Antibody variants against proteasome assembly chaperone 3

The target was proteasome assembly chaperone 3: MFTFLNVLLICLFLFQDRKKTMSTPPLIRSKQTEKSINGISTQVVCTEFSNYIFIVLTQYGKIGTLVSVTPDSRSGDISTPMFTTKVLLGKEEALTHVCAKNLATFVSQEAGNRPVLLGLALKDSSIEAIKAMKDVIKSCQVW

The starting antibody Fv, numbered sequentially along each chain, was: VH: QVQLQESGPGLVKPSETLSLTCTVSGFSDSYYRLHWVRQAPGKGLEWLGVISKSRTTNYNTPFTSRLTISVDTSKNQFSLKLSSVTAADTAVYYCARESKSGIGHWGQGTLVTVSS VL: EIVLTQSPDFQSVTPKEKVTITCRASQSIIIDLHWYQQKPDQSPKLLIKHMKDLLSGIPSRFSGSGSGTDFTLTINSLEAEDAATYYCQQDLLLPYTFGQGTKLEIK

Predicted starting complex, target first:
């Protein structure tokens, strides 16, 4: 459901909203931050939509691989929730799926089981770096 | 310095609603999750549920039909309501605040006894 | 839900000895495991976050290790004040779960 044009429109909306003097809150909640993780500049943008949470997490200054993280809609075993990851755009690698699950599962659960669209461009995918990236995502909570 | 304090009645009759309030410092933080955890006498810790800053709630499976967690930021409080209580709900109830990495701040706990 | 199983349930130990408590998860939780200490009539106290990171003020005799599904809390030289019940807890997935607890007593 997500397209490159939708990402561009979100960025333009956020940029235009910052330049204007406004008497009302923005229509779309978004937060962004930059942190150094193990010496690597890491940028995070979190944007809330009514039916999705969109996260960009990049160490290259570009969106990278686009991955959807969706709660399993199968009935039955609610005691062991499962999440499906799907690469929508970019290189398919097993590590991408593991990172996306770890980074985004808690977001979906906190956001009322909304799917997460995750743009990943990582130089460092070590476990320690992933843990630090989760903390940065938490600091950008919009859900 | 984060502080939490539970308050509410220590005795509740069976079939009634157990209602507790936790007064919390630090609602102004950009990220937090607020938890209720209980411990029956002589037993282990049982996670009941959580409310996030966005007011999204998640409850442990046995409690989904009976448990309500809510927050009032104007009073720096969040609360628990557990309906249709039985003697099995007798426990010490803790409120707790989760920061980025774990549940690091706990109230002192309040014993609630369910007895006729 | 992710089930955490601790071993042993109970241990009677001599001061100054090394104590090891294990926690096994029903599925991989990577490093999202935390350890709590609870003394009688007190609230739980977070000791170790993310498997191995000691909180400020926690004595260096406490350490944590593990990976994936198997985690260990170690007390390298037991002090009398360490008599308590210890719980592991995971926060990878909701609902959060605790292990059943390990009670340590001094011989």

Every structure and effect described here came from a computed prediction of the interface, not from measurement.

1. With the starting design as the template, the first swap was light-chain Asp32Asn. The aspartate formed a salt bridge with target Lys134. Predicted binding seemed weaker than for the template, which was kept. The variant could not be placed reliably, but asparagine is nearly the same size as aspartate, so the lost charge was the likely cause.

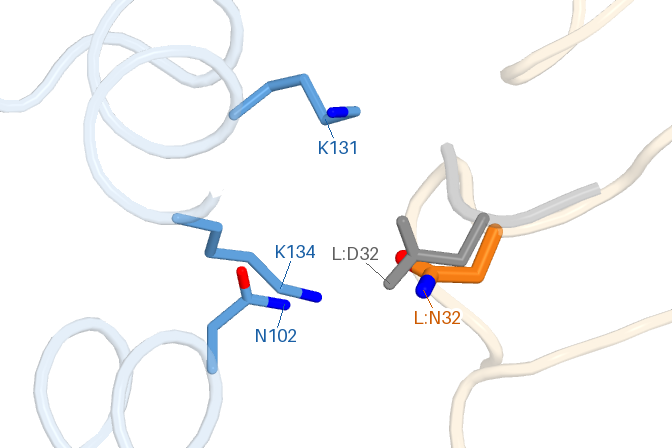
Light-chain Asp32Asn is overlaid on the template's pose, with the old side chain in gray, the new one in orange, and target Asn102, Lys131 and Lys134 in blue. In every panel, a dashed line is a polar contact in that particular model; a bond that most other predictions lack is treated as absent in the text.

2. Next came heavy-chain Thr56Glu+Glu98Pro. Thr56 lay against target Glu110 and hydrogen-bonded to its backbone, while Glu98 grazed target Lys138. Relative to the template, the pair weakened the modelled interaction and was dropped. No dependable pose emerged. A new acid may have repelled Glu110, or proline may have distorted its loop.

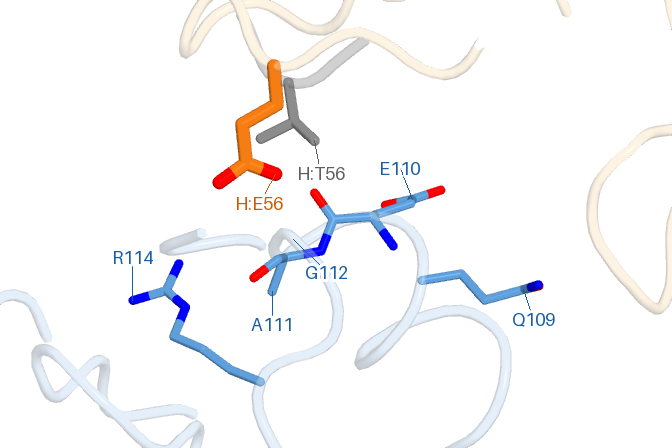
Heavy-chain Thr56Glu is overlaid on the template's pose near target Gln109, Glu110 and Arg114.

3. Heavy-chain Thr56Ile changed that same partner of target Glu110 on its own. Affinity was predicted to decrease, so threonine stayed. The binding geometry was uncertain, but isoleucine is branched like threonine and has no hydroxyl, which suggested that the hydrogen bond mattered.

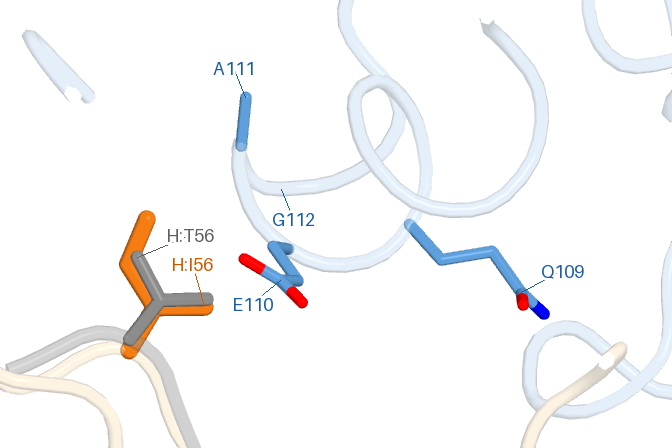
Heavy-chain Thr56Ile is shown with target Gln109, Glu110, Ala111 and Gly112.

4. Heavy-chain Asn58Gln + light-chain Asp32Trp replaced, respectively, a hydrogen-bond partner of the target's Gln109 backbone and the salt-bridge partner of its Lys134. Our model suggested that this hindered recognition, and the template stood. With no trustworthy pose, neither swap could be singled out, although losing the aspartate's charge again fitted the result.

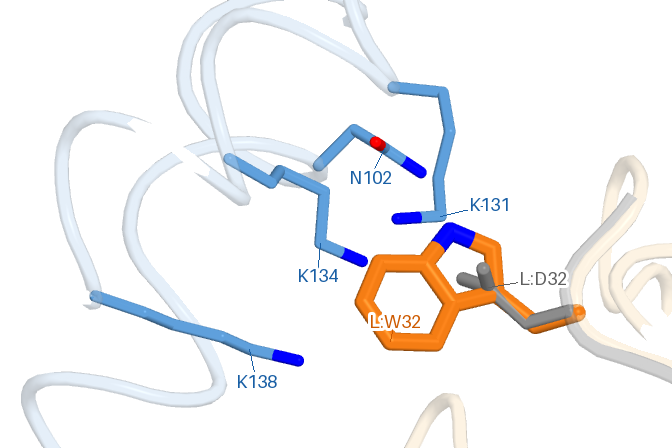
Light-chain Asp32Trp is overlaid on the template's pose beside target Asn102, Lys131, Lys134 and Lys138.

5. Light-chain Ile30Trp+Ile31Trp altered neighbours in CDR-L1. Ile30 rested on target Asn102, and Ile31 on target Ile127 and Lys131. In the prediction, the pair appeared to compromise binding, and it was set aside. The model found no convincing arrangement, perhaps because adjacent tryptophans were too bulky.

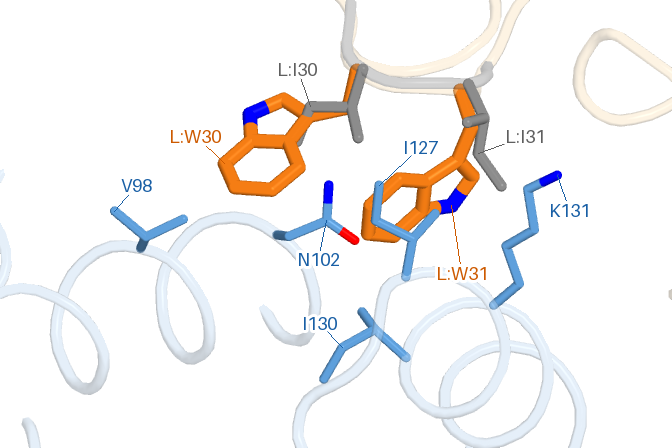
Light-chain Ile30Trp+Ile31Trp is shown with target Val98, Asn102, Ile127, Ile130 and Lys131.

6. Heavy-chain Ser52Asn replaced a CDR-H2 serine that only brushed target Glu110 and Gln141. Computed binding strength seemed higher, and this variant became the template. Asparagine touched the same residues just as lightly, so these contacts did not explain the gain.

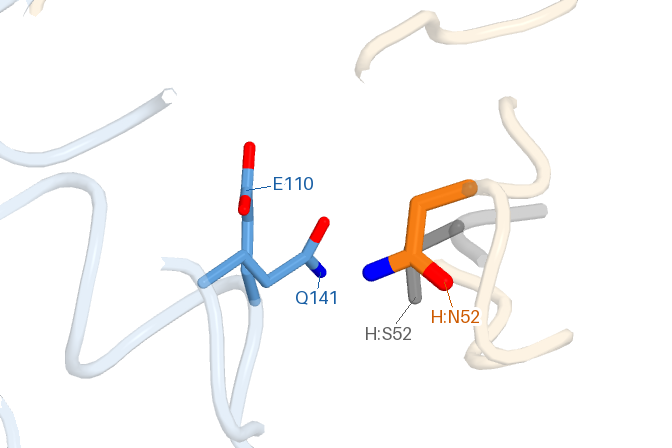
Heavy-chain Ser52Asn is shown beside target Glu110 and Gln141.

7. Light-chain Ile31Phe changed the residue lying on target Ile127 and Lys131. It made the predicted interaction far stronger than the template's and was carried forward. Phenylalanine kept both contacts and reached target Asn102, Ile130 and Lys134, while light-chain Ile30 lost its contact with Asn102. The ring probably filled the space between the target's helices better, covering isoleucines and the nonpolar stems of lysines. The earlier tryptophan may have been too large, or hampered by its companion swap.

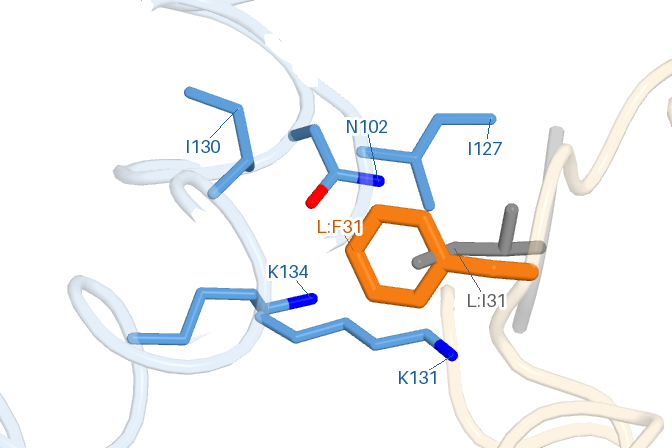
Light-chain Ile31Phe is shown among target Asn102, Ile127, Ile130, Lys131 and Lys134.

8. Light-chain Lys52Asp+Leu94Thr followed. Lys52 formed a salt bridge with target Glu128, and Leu94 leaned on target Gln109, hydrogen-bonding to it through its own backbone. Affinity was expected to increase, and both swaps joined the template. Asp52 bridged to target Lys131, despite sitting near the like-charged Glu128. Thr94 kept the leucine's contacts and added a side-chain hydrogen bond to Gln109. On the heavy chain, Thr56 gained packing against target Glu110 and Asn58 a bond to the Gln109 backbone, while Arg33 lost its packing on Glu110 and neared the positive target Lys138. Either new polar contact could have helped, as could these wider adjustments.

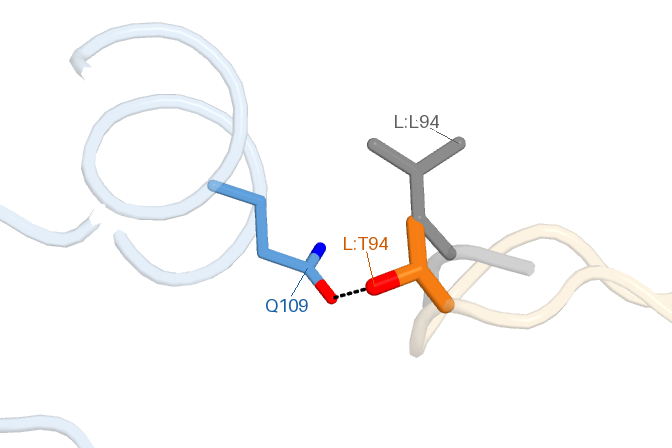
Light-chain Leu94Thr is shown with target Gln109.

9. Heavy-chain Lys100Tyr changed a CDR-H3 residue that lay against target Asp135 and Lys138, its backbone hydrogen-bonded to the latter. Predicted binding seemed level with the template, which was retained. Tyrosine preserved those contacts and also reached target Ser139, but the extra surface apparently added little.

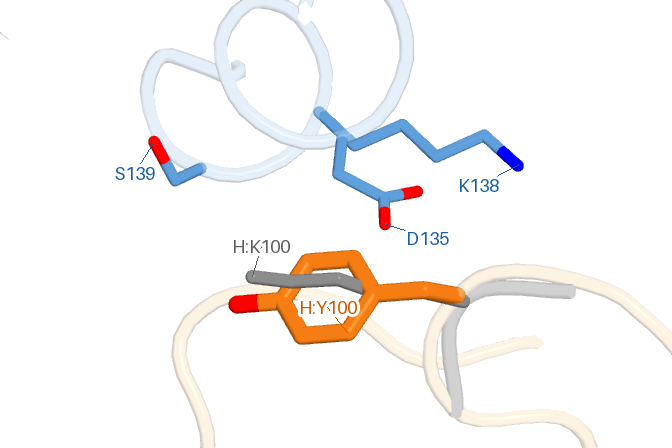
Heavy-chain Lys100Tyr is shown with target Asp135, Lys138 and Ser139.

10. In light-chain Gln27Ile+Leu92Phe, the original glutamine skimmed target Thr80, and the leucine's backbone hydrogen-bonded to target Gln109. The pair made the modelled interaction neither stronger nor weaker and was not adopted. Ile27 still skimmed Thr80, while Phe92 lacked the hydrogen bond and made only glancing contact with target Lys101, Asn102, Thr105 and Gln109. Neither seemed to bury much useful surface.

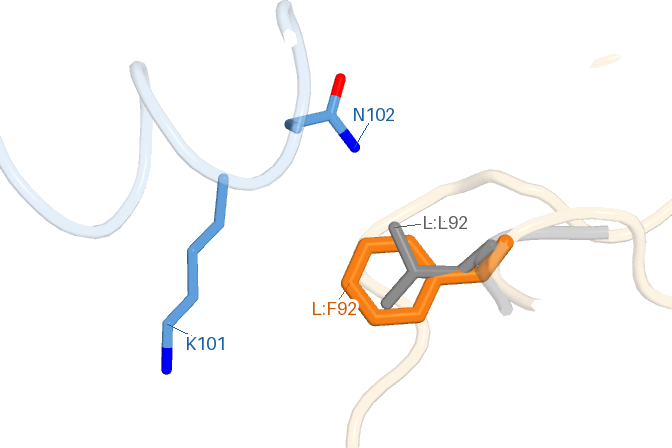
Light-chain Leu92Phe is shown near target Lys101 and Asn102.

11. Light-chain Leu92Ala shortened the same leucine whose backbone bonded to target Gln109. Affinity was predicted to fall sharply, so leucine remained. The antibody took a different pose, with Ala92 against target Val98 and its backbone bonded to target Lys101. Since phenylalanine had been tolerated, bulk here may have supported the CDR-L3 shape needed for the original pose.

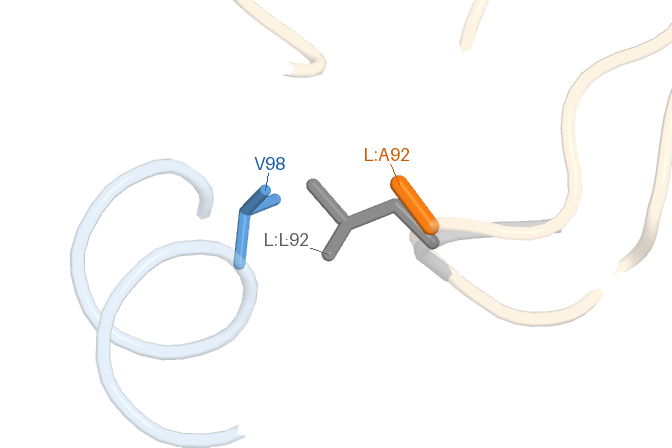
Light-chain Leu92Ala is shown near target Val98, with the template overlaid on the variant's pose.

12. Light-chain Asp52Ser replaced the aspartate that paired with target Lys131 and sat near target Glu128. Our model suggested that recognition was essentially unaffected, and aspartate was kept. Serine hydrogen-bonded to Lys131, and light-chain Asp53 settled against that lysine. These contacts, with less repulsion from Glu128, may have offset the lost salt bridge.

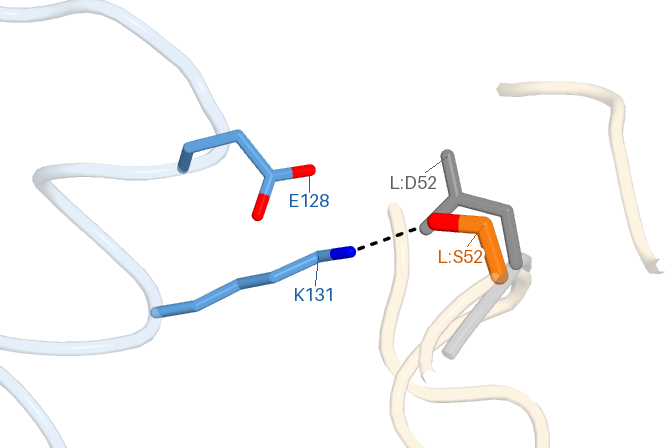
Light-chain Asp52Ser is shown with target Glu128 and Lys131.

13. Heavy-chain Ser101Ala removed a hydroxyl from a residue at the fringe of target Asp135 and Lys138. The swap appeared neutral for computed binding, leaving the template unchanged. Alanine grazed only Lys138, suggesting that the hydroxyl had contributed little.

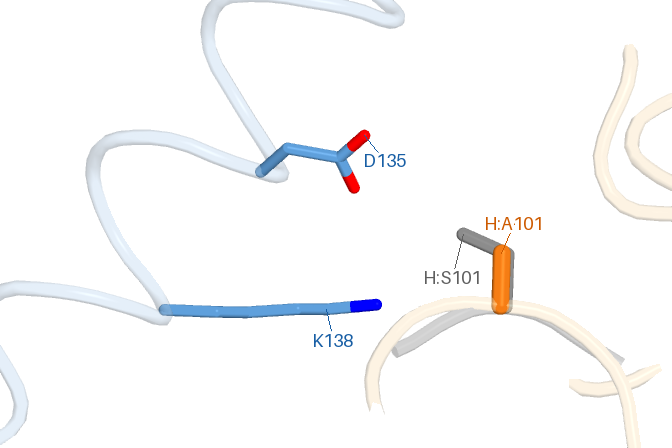
Heavy-chain Ser101Ala is shown near target Asp135 and Lys138.

14. Heavy-chain Lys100Leu revisited the lysine resting on target Asp135 and Lys138. Modelled binding strength seemed about equal to the template's, so lysine stayed. Leucine kept the packing and the backbone hydrogen bond to Lys138, while light-chain Asp53 gained contact with target Lys131. As with tyrosine, backbone bonding and general bulk probably mattered more than charge.

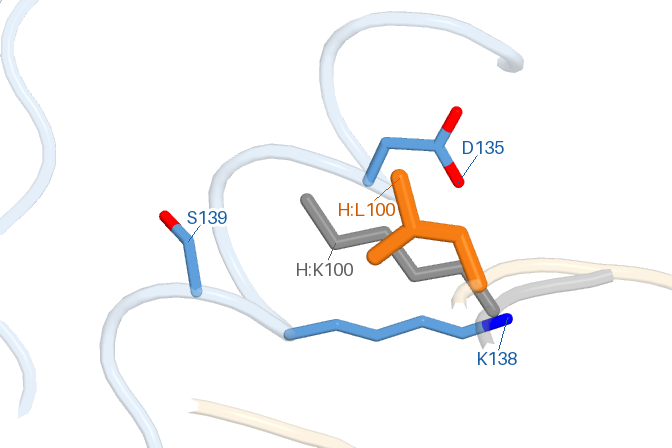
Heavy-chain Lys100Leu is shown with target Asp135, Lys138 and Ser139.

The best design overall was variant 8, carrying heavy-chain Ser52Asn and light-chain Ile31Phe+Lys52Asp+Leu94Thr. It was predicted to bind far better than the start, and its interface was modelled with confidence.

Its sequence was: VH: QVQLQESGPGLVKPSETLSLTCTVSGFSDSYYRLHWVRQAPGKGLEWLGVINKSRTTNYNTPFTSRLTISVDTSKNQFSLKLSSVTAADTAVYYCARESKSGIGHWGQGTLVTVSS VL: EIVLTQSPDFQSVTPKEKVTITCRASQSIIFDLHWYQQKPDQSPKLLIKHMDDLLSGIPSRFSGSGSGTDFTLTINSLEAEDAATYYCQQDLLTPYTFGQGTKLEIK

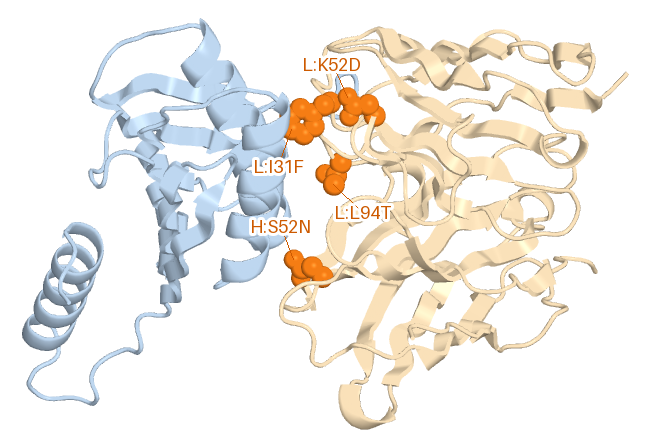
The whole final complex is shown with the target in pale blue, the antibody in pale orange, and side chains that differ from the start as orange spheres.

So what did this target want from a binder? On the light chain, the predictions favored phenylalanine at 31, against target Ile127, Ile130 and the nearby lysines, and aspartate at 32, facing target Lys134. They favored a bulky hydrophobic residue at 92. Aspartate at 52, facing target Lys131, and threonine at 94, bonding to target Gln109, were favored as a pair, with serine serving about as well at 52.

On the heavy chain, the favored design surrounded target Glu110 with polar partners: Tyr31 and Arg33 for its side chain, and Thr56 and, in the final model, Asn52 for its backbone. Tyr31 and Arg33 were never varied, while positions 100 and 101 tolerated the swaps tried.

The predictions argued against removing the charge of light-chain Asp32, losing the hydroxyl of heavy-chain Thr56, placing tryptophans at both light-chain 30 and 31, and, most strongly, shrinking light-chain Leu92 to alanine.